Engineer: The surface this antibody Fv covers is mostly the beta sheet of small ribosomal subunit protein bS6 from Halobacteroidaceae, with nearby loops and a little of one helix.

The target sequence is: MRKYETMFILNSDLEEEATESLVEKLTGVIADNDGELVDVDEWGTKELAYEINDQKAGYYTVVNFEGTPATVNELKRNYKINDNVMRYIVLRDE

The starting Fv is: VH: QVQLVQSGAEVKKPGSSVKVSCKASGGTDIYVAFHWVRQAPGQGLEWIGRIRLYSGKTNYNQKFKGRATITADKSTSTAYMELSSLRSEDTAVYYCARDGDGVPFYLGYWGQGTLVTVSS VL: QIQLTQSPSSLSASVGDRVTITCSASSSVDDVYWYQQKPGKAPKAWIYYTDILESGVPSRFSGSGSGTDYTLTISSLQPEDFATYYCQQANSIPFTFGGGTKVEIK

Modelled complex:
């Protein structure tokens, strides 16, 4: 198991219930794929440093977790297929 | 606008330590990290480590583990980097940098740099 | 750790030329970041998330790429673009930079 930090930015046009559901879905991918959540820190809606496709804000979530390369691969796959994930990064922490 | 102001240049002997400070002004976001990056004369950039201001959690480049210590003071938005057991090859400009606004891991703001010269 | 190889290490070009700088990663990364540094000065944040220009960066600059291969392009080189450009990855600790590309104006 290795330590990771990921951040994802959700489309700010999502309603609160859809946002909560998507955060739960994405964090659930970690647990469902042999990972362990260490910390989930929802930064909430923040202005983007640069307007992208008429979006001026995004809903930021930062997650510290432990997992395997397979954990990370599945997490990234889920990020890529969801149209409401505007940006993401996954950092291998150790 | 965020500004990073670093402490002044230092001349050190081999085997000693140096502590560089970096004060941020114009920003209050506690979810950001401060980074330390060095540049030896005529060379590229080398990341030393970072500290998350709120949690105090640190990450280090393994090359510097055991010699570099990064700390922060939340109340003054000041980061510090101490490098011990100095050698001549540690002669470099030491930069502090801070995460960009809403863009972690990106060095959005840079201090002016602190020249540390290690010579006998 | 992930190594970034920039190419070329230096170049000379005329005002108005199109300049392309490449950054190749030793393993796949999600994004690279670019910094501009002029002699005697601190680096400046320039491009983030591969292709988003920092505030104040002229539109003649662009970034692109994915996986292991990334580029910074200057569509029409200007005298003020004389600098060294560095790419950076943030997929794995330690964060690493490319070796830099020095751009000189003929």
């Amino acid at each position: 198991m290795r330590k990771y930090e990921t951040m994802f930015i959700l489309n700010s046009d999502l309603e609160e219930e859809a946002t909560e559901s998507l955060v739960e879905k994405l964090t659930g991918v970690i647990a469902d794929n042999d990972g362990e959540l260490v910390d989930v820190d929802e930064w909430g809606t923040k202005e983007l440093a640069y307007e992208i496709n008429d979006q001026k804000a995004g809903y930021y979530t930062v997650v510290n977790f432990e997992g395997t390369p397979a954990t990370v691969n599945e997490l990234k796959r889920n990020y890529k297929i969801n149209d409401n994930v505007m940006r993401y990064i996954v950092l291998r922490d150790e | 606008q965020v500004q990073l102001v670093q402490s002044g240049a230092e001349v050190k002997k081999p085997g000693s330590s140096v502590k560089v400070s970096c004060k941020a002004s114009g920003g209050t976001d506690i979810y950001v990290a401060f980074h330390w990056v060095r540049q030896a004369p005529g060379q590229g950039l080398e990341w030393i480590g970072r500290i998350r201001l709120y949690s105090g959690k640190t990450n280090y480049n393994q090359k510097f583990k055991g010699r570099a210590t990064i700390t922060a003071d939340k109340s003054t938005s000041t980061a510090y980097m101490e490098l011990s057991s100095l050698r001549s090859e540690d002669t470099a400009v030491y930069y502090c940098a801070r995460d960009g606004d809403g863009v972690p891991f990106y060095l959005g703001y840079w201090g002016q740099g602190t020249l540390v010269t290690v010579s006998s | 750790q992930i190594q970034l190889t920039q190419s070329p290490s230096s170049l000379s070009a005329s005002v108005g030329d199109r300049v392309t700088i490449t950054c190749s990663a030793s393993s796949s990364v999600d994004d690279v970041y670019w910094y501009q540094q002029k002699p005697g000065k601190a680096p400046k944040a320039w491009i983030y998330y591969t292709d988003i220009l920092e505030s104040g960066v002229p539109s003649r600059f662009s970034g692109s790429g994915s996986g292991t291969d990334y580029t910074l392009t200057i569509s029409s080189l200007q005298p003020e673009d004389f600098a060294t450009y560095y790419c950076q990855q943030a997929n794995s600790i330690p964060f690493t930079f490319g070796g830099g590309t020095k751009v000189e104006i003929k």

Analyst: I'll mark heavy and light chain residues H: and L:, numbered sequentially along each chain, and leave target residues unprefixed. Both the structures and the binding effects are predictions, not measurements, and may be mistaken.

Engineer: L:N91, in CDR-L3, makes a backbone-to-backbone hydrogen bond with R92. Is binding lost with L:N91E?

Analyst: No, it's predicted to be preserved. Glutamate keeps that bond and adds a salt bridge to K76, perhaps only repaying the cost of shedding water. The start remains our baseline.

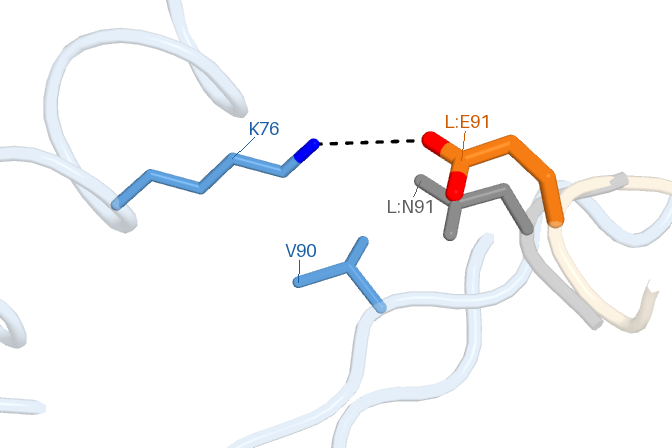
L:N91E is shown near K76 and V90, with the old side chain gray, the new one orange and target residues blue. In every panel, a dashed line is a polar contact in that particular model; only those that persist from model to model count as bonds in the text.

Engineer: L:I52, in CDR-L2, rests against loop residue Y50. Your verdict on L:I52Y: tighter, looser or the same?

Analyst: The same, as modelled, so isoleucine stays. Tyrosine leaves Y50 and only grazes R87, while H:D29 loses its salt bridge to K46. Neither lost contact seems essential.

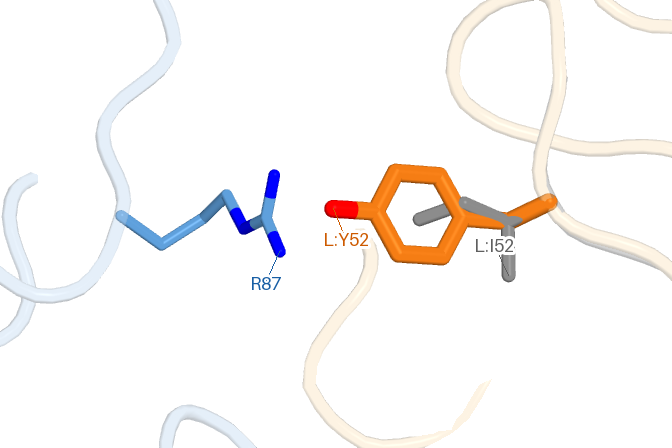
L:I52Y is shown near R87, with the old binder laid onto the new pose.

Engineer: H:Y31, in CDR-H1, lies against D41 and W43. How does H:Y31F affect the thermodynamic favourability of binding?

Analyst: It's computed to be unaffected, and the baseline holds. Phenylalanine retains only W43, and H:K57 gains a hydrogen bond to N64. The hydroxyl appears dispensable.

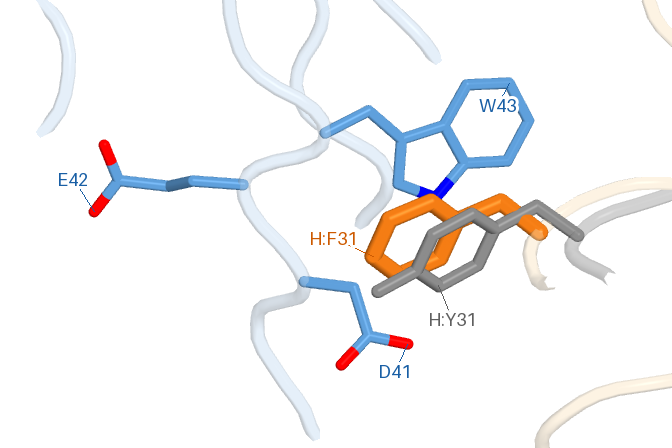
H:Y31F is shown beside D41, E42 and W43.

Engineer: L:Y33, in CDR-L1, just brushes I89. Does shrinking both tyrosines with H:Y31A+L:Y33V leave binding unchanged?

Analyst: Yes, unchanged in the prediction, so neither is kept. Alanine still touches W43, while valine has no lasting contact. H:Y106 meets I89 and H:K57 bonds to N64, possibly compensating.

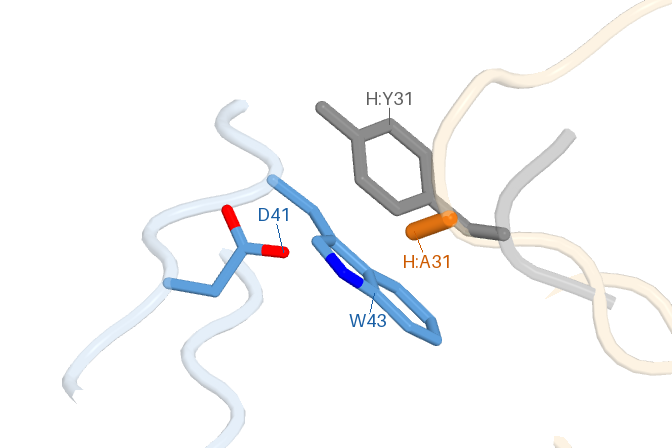
H:Y31A is shown beside D41 and W43.

Engineer: The backbone of H:G102, in CDR-H3, hydrogen-bonds to Y60. Is binding lost with H:G102I?

Analyst: No, predicted binding is preserved. Isoleucine trades that bond for packing against L48 and Y50, apparently an even exchange, and H:K57 again reaches N64. Glycine stays.

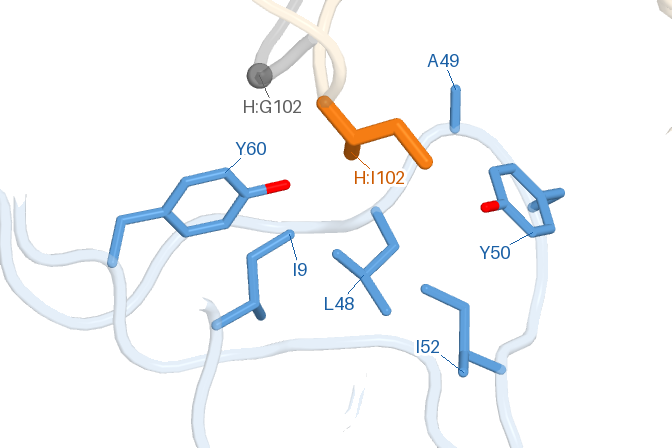
H:G102I is shown with neighbours including L48, Y50 and Y60.

Engineer: H:R52, in CDR-H2, forms a salt bridge with E5 on the sheet. Is H:R52K tighter, looser or the same?

Analyst: Tighter, by prediction, and it becomes the baseline. Lysine keeps the bridge, while H:Y54 settles against W43 and H:K57 pairs with D39. The slimmer cation may let the loop sit better.

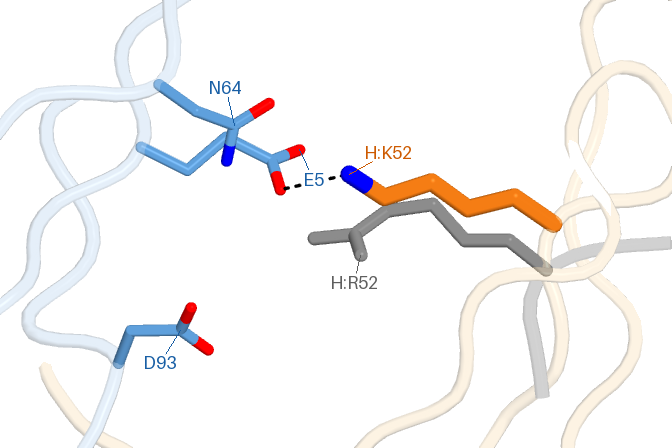
H:R52K is shown with E5, N64 and D93.

Engineer: L:D30, in CDR-L1, pairs with the charge of helix residue K76. What does L:D30I do to the favourability of binding?

Analyst: It's predicted to be unaffected, so aspartate stays. Isoleucine lies along Y88, I89 and V90, and that nonpolar contact plausibly offsets the missing salt bridge.

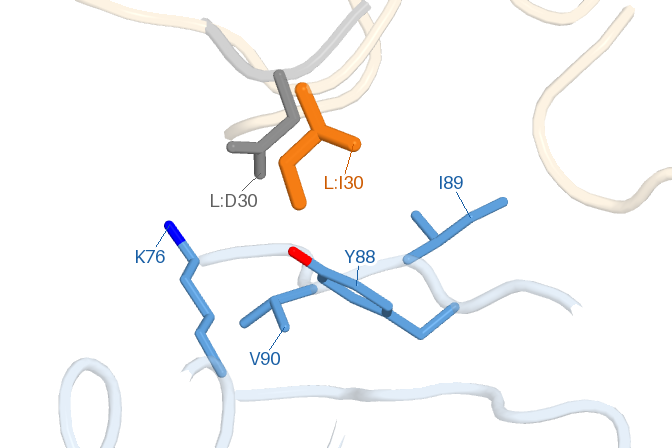
L:D30I is shown with K76, Y88, I89 and V90.

Engineer: Back to L:N91 and its backbone bond with R92. Does L:N91V leave binding unchanged?

Analyst: Yes, as modelled, and it isn't carried forward. The bond survives, presumably because it needs no particular side chain, and L:S92 adds a hydrogen bond to R92.

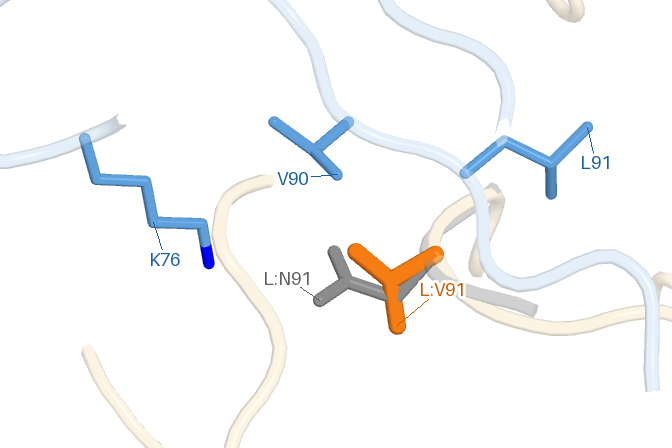
L:N91V is shown near K76, V90 and L91.

Engineer: Nearby, L:I93 touches L91 and D93 and also bonds backbone-to-backbone with R92. Is binding lost with L:N91V+L:I93Y?

Analyst: Yes, predicted binding declines, so the pair is dropped. Both positions keep their contacts, but H:K57 loses D39 and H:F105 loses E5. Since valine alone is tolerated, the bulkier tyrosine, by itself or with valine, may shift the heavy chain.

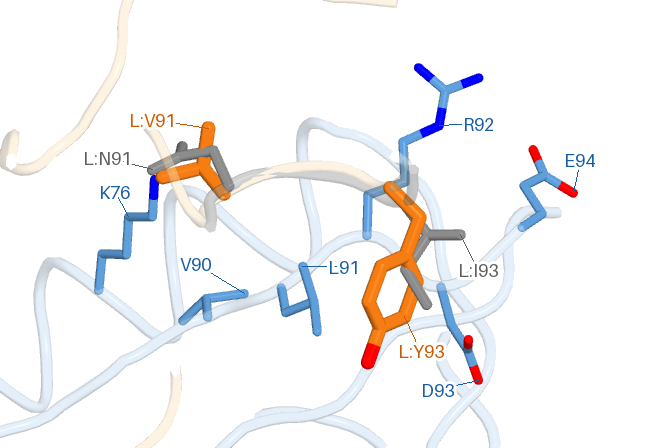
L:N91V+L:I93Y is shown with neighbours including L91, R92 and D93.

Engineer: In this baseline H:Y31 leans on W43. Your verdict on H:Y31H?

Analyst: Tighter in the prediction, and it joins the baseline. Histidine keeps the packing and adds a hydrogen bond to W43, although H:Y54 leaves W43 and H:K57 leaves D39. A compact polar ring may offer something that phenylalanine and alanine cannot.

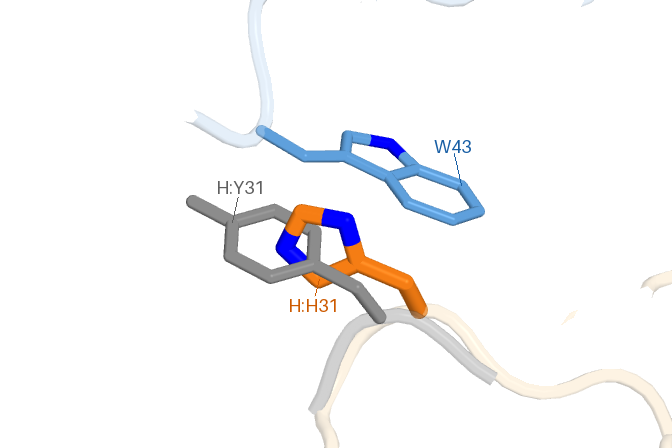
H:Y31H is shown beside W43.

Engineer: H:F105, in CDR-H3, covers E5, I89 and L91 on the sheet. How does H:F105Y affect the favourability of binding?

Analyst: It's computed to go up, so tyrosine is kept. The ring holds those contacts, adds M7 and hydrogen-bonds to E5, which probably suits a hydrophobic patch with an acidic edge. Elsewhere H:P104 meets W43 and L:D31 pairs with R87, while L:S92 leaves R92.

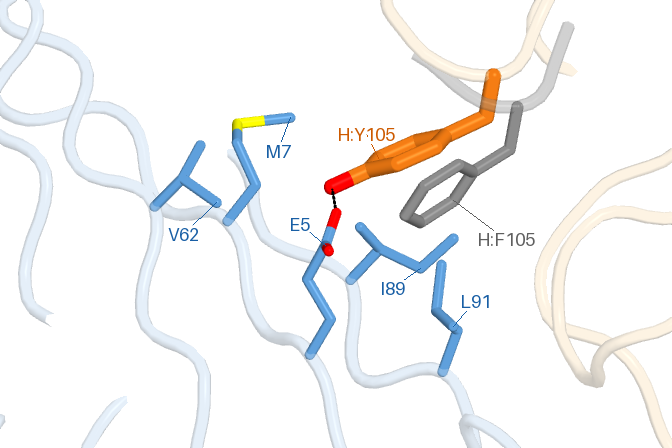
H:F105Y is shown with E5, M7, V62, I89 and L91.

Engineer: H:G102 still has its backbone bond to Y60. Does H:G102E leave binding unchanged?

Analyst: No, predicted binding goes down, and glycine stays. Glutamate keeps the bond and lies against L48. Isoleucine is tolerated here in the starting design, so an unpaired charge beside a nonpolar residue is a likelier cause than size.

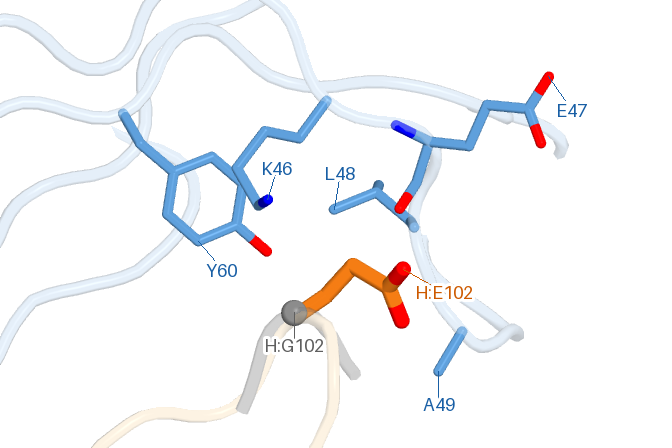
H:G102E is shown with neighbours including E47, L48 and Y60.

Engineer: L:N91 still holds R92 through its backbone. Is binding lost with L:N91D?

Analyst: No, it's expected to be preserved, leaving the baseline as it is. H:Y105 loses M7 and L:D31 loses R87, but the backbone bond persists and may matter more.

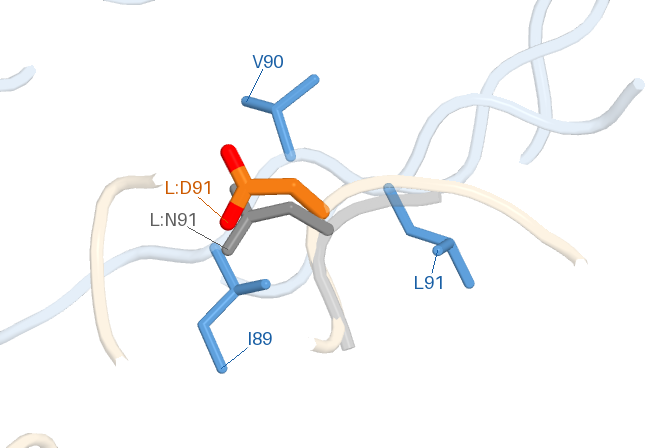
L:N91D is shown near I89, V90 and L91.

Engineer: And the opposite charge there, L:N91R: tighter, looser or the same?

Analyst: The same, as computed, so asparagine stays. Arginine keeps the backbone bond but approaches the like charge of K76. The same M7 and R87 contacts go, and L:Y49 gains I89. The contacts don't readily explain the lack of a penalty.

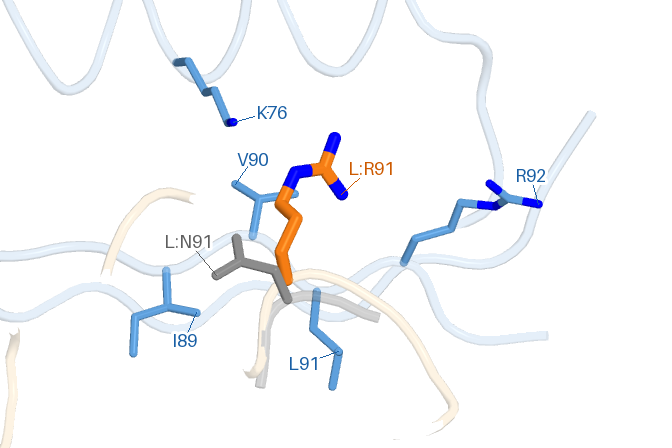
L:N91R is shown with neighbours including K76, I89 and R92.

Engineer: H:Y54, in CDR-H2, now has no stable contact, and L:Y49, in CDR-L2, touches Y50 and R87. How does H:Y54K+L:Y49W affect the favourability of binding?

Analyst: It's predicted to go up, and both enter the baseline. Lysine forms a salt bridge with D41, tryptophan spans I9 and R87, and L:D30 and L:N91 close onto I89. Charge pairing and the broader ring could each help, but neither is tested alone.

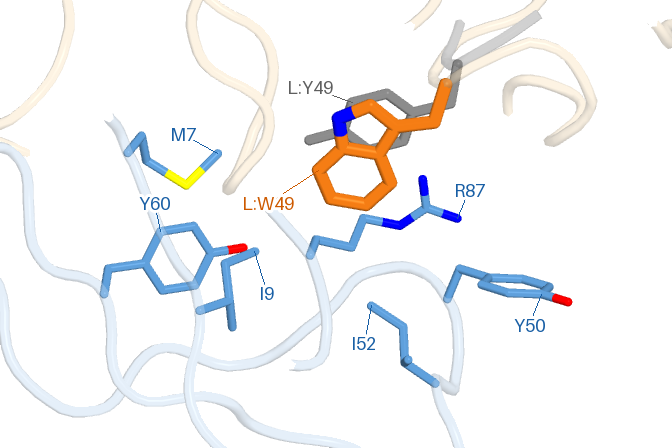
L:Y49W is shown with neighbours including I9, Y50 and R87.

Engineer: L:A90, in CDR-L3, skims I89 and L91. L:N91 now touches I89 and bonds to the backbones of V90 and R92. Does L:A90Y+L:N91W leave binding unchanged?

Analyst: No, predicted binding falls sharply, and neither is kept. Tyrosine meets I89, while tryptophan lies against K76 and V90, keeping the R92 bond but losing the one to V90. H:P104 moves from W43 to I89, H:Y105 loses M7 and L:D30 loses I89, though L:I93 gains L91. Two large rings may wedge the interface out of position, but their effects can't be separated.

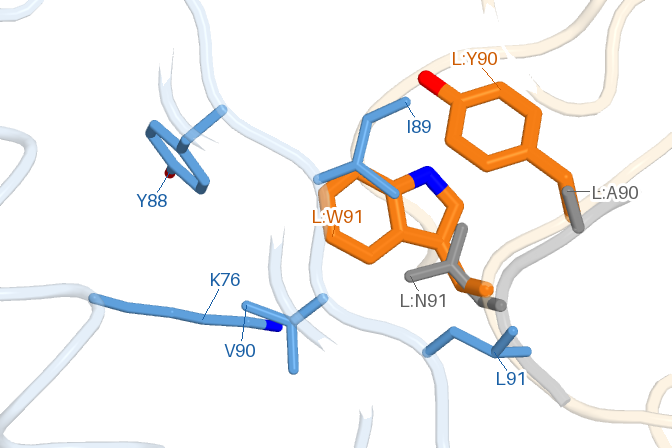
L:A90Y+L:N91W is shown with neighbours including K76, I89 and V90.

Engineer: Which variant ranks highest overall?

Analyst: The one carrying H:Y31H+H:R52K+H:Y54K+H:F105Y+L:Y49W. It is predicted to bind far better than the start, and its interface is modelled with confidence.

Its sequence is: VH: QVQLVQSGAEVKKPGSSVKVSCKASGGTDIHVAFHWVRQAPGQGLEWIGRIKLKSGKTNYNQKFKGRATITADKSTSTAYMELSSLRSEDTAVYYCARDGDGVPYYLGYWGQGTLVTVSS VL: QIQLTQSPSSLSASVGDRVTITCSASSSVDDVYWYQQKPGKAPKAWIYWTDILESGVPSRFSGSGSGTDYTLTISSLQPEDFATYYCQQANSIPFTFGGGTKVEIK

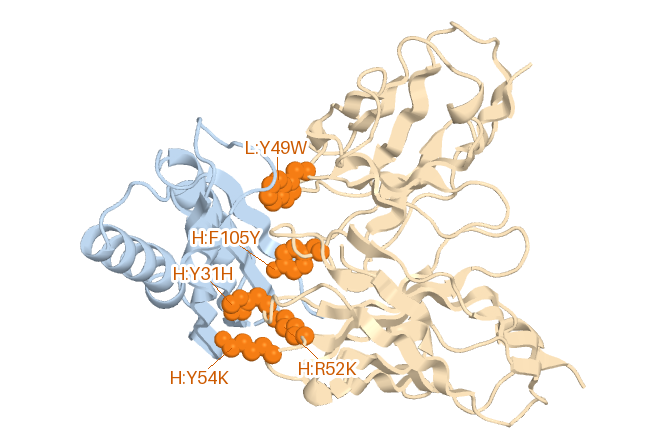
The final complex is shown with the target pale blue, the binder pale orange and side chains that differ from the start as orange spheres.

Engineer: So what does this target want from a binder?

Analyst: The predictions favour rings over the sheet's hydrophobic face: H:Y105 on M7, I89 and L91 with a hydrogen bond to E5, H:P104 on M7 and W43, L:W49 on I9 and R87, and L:F95 on L91. Histidine is preferred at H:31 beside W43, although its hydrogen bond is absent from the final model.

Around that core they favour complementary charges, with H:R50 and H:K52 at E5, H:K54 at D41, and H:D29 at K46. CDR-L3 holds R92 through backbone bonds, and L:91 accepts acidic, basic or small nonpolar side chains. An extra salt bridge alone need not help. The predictions argue against glutamate at H:102, tyrosine at L:93 alongside valine at L:91, and large aromatics at L:90 and L:91 together.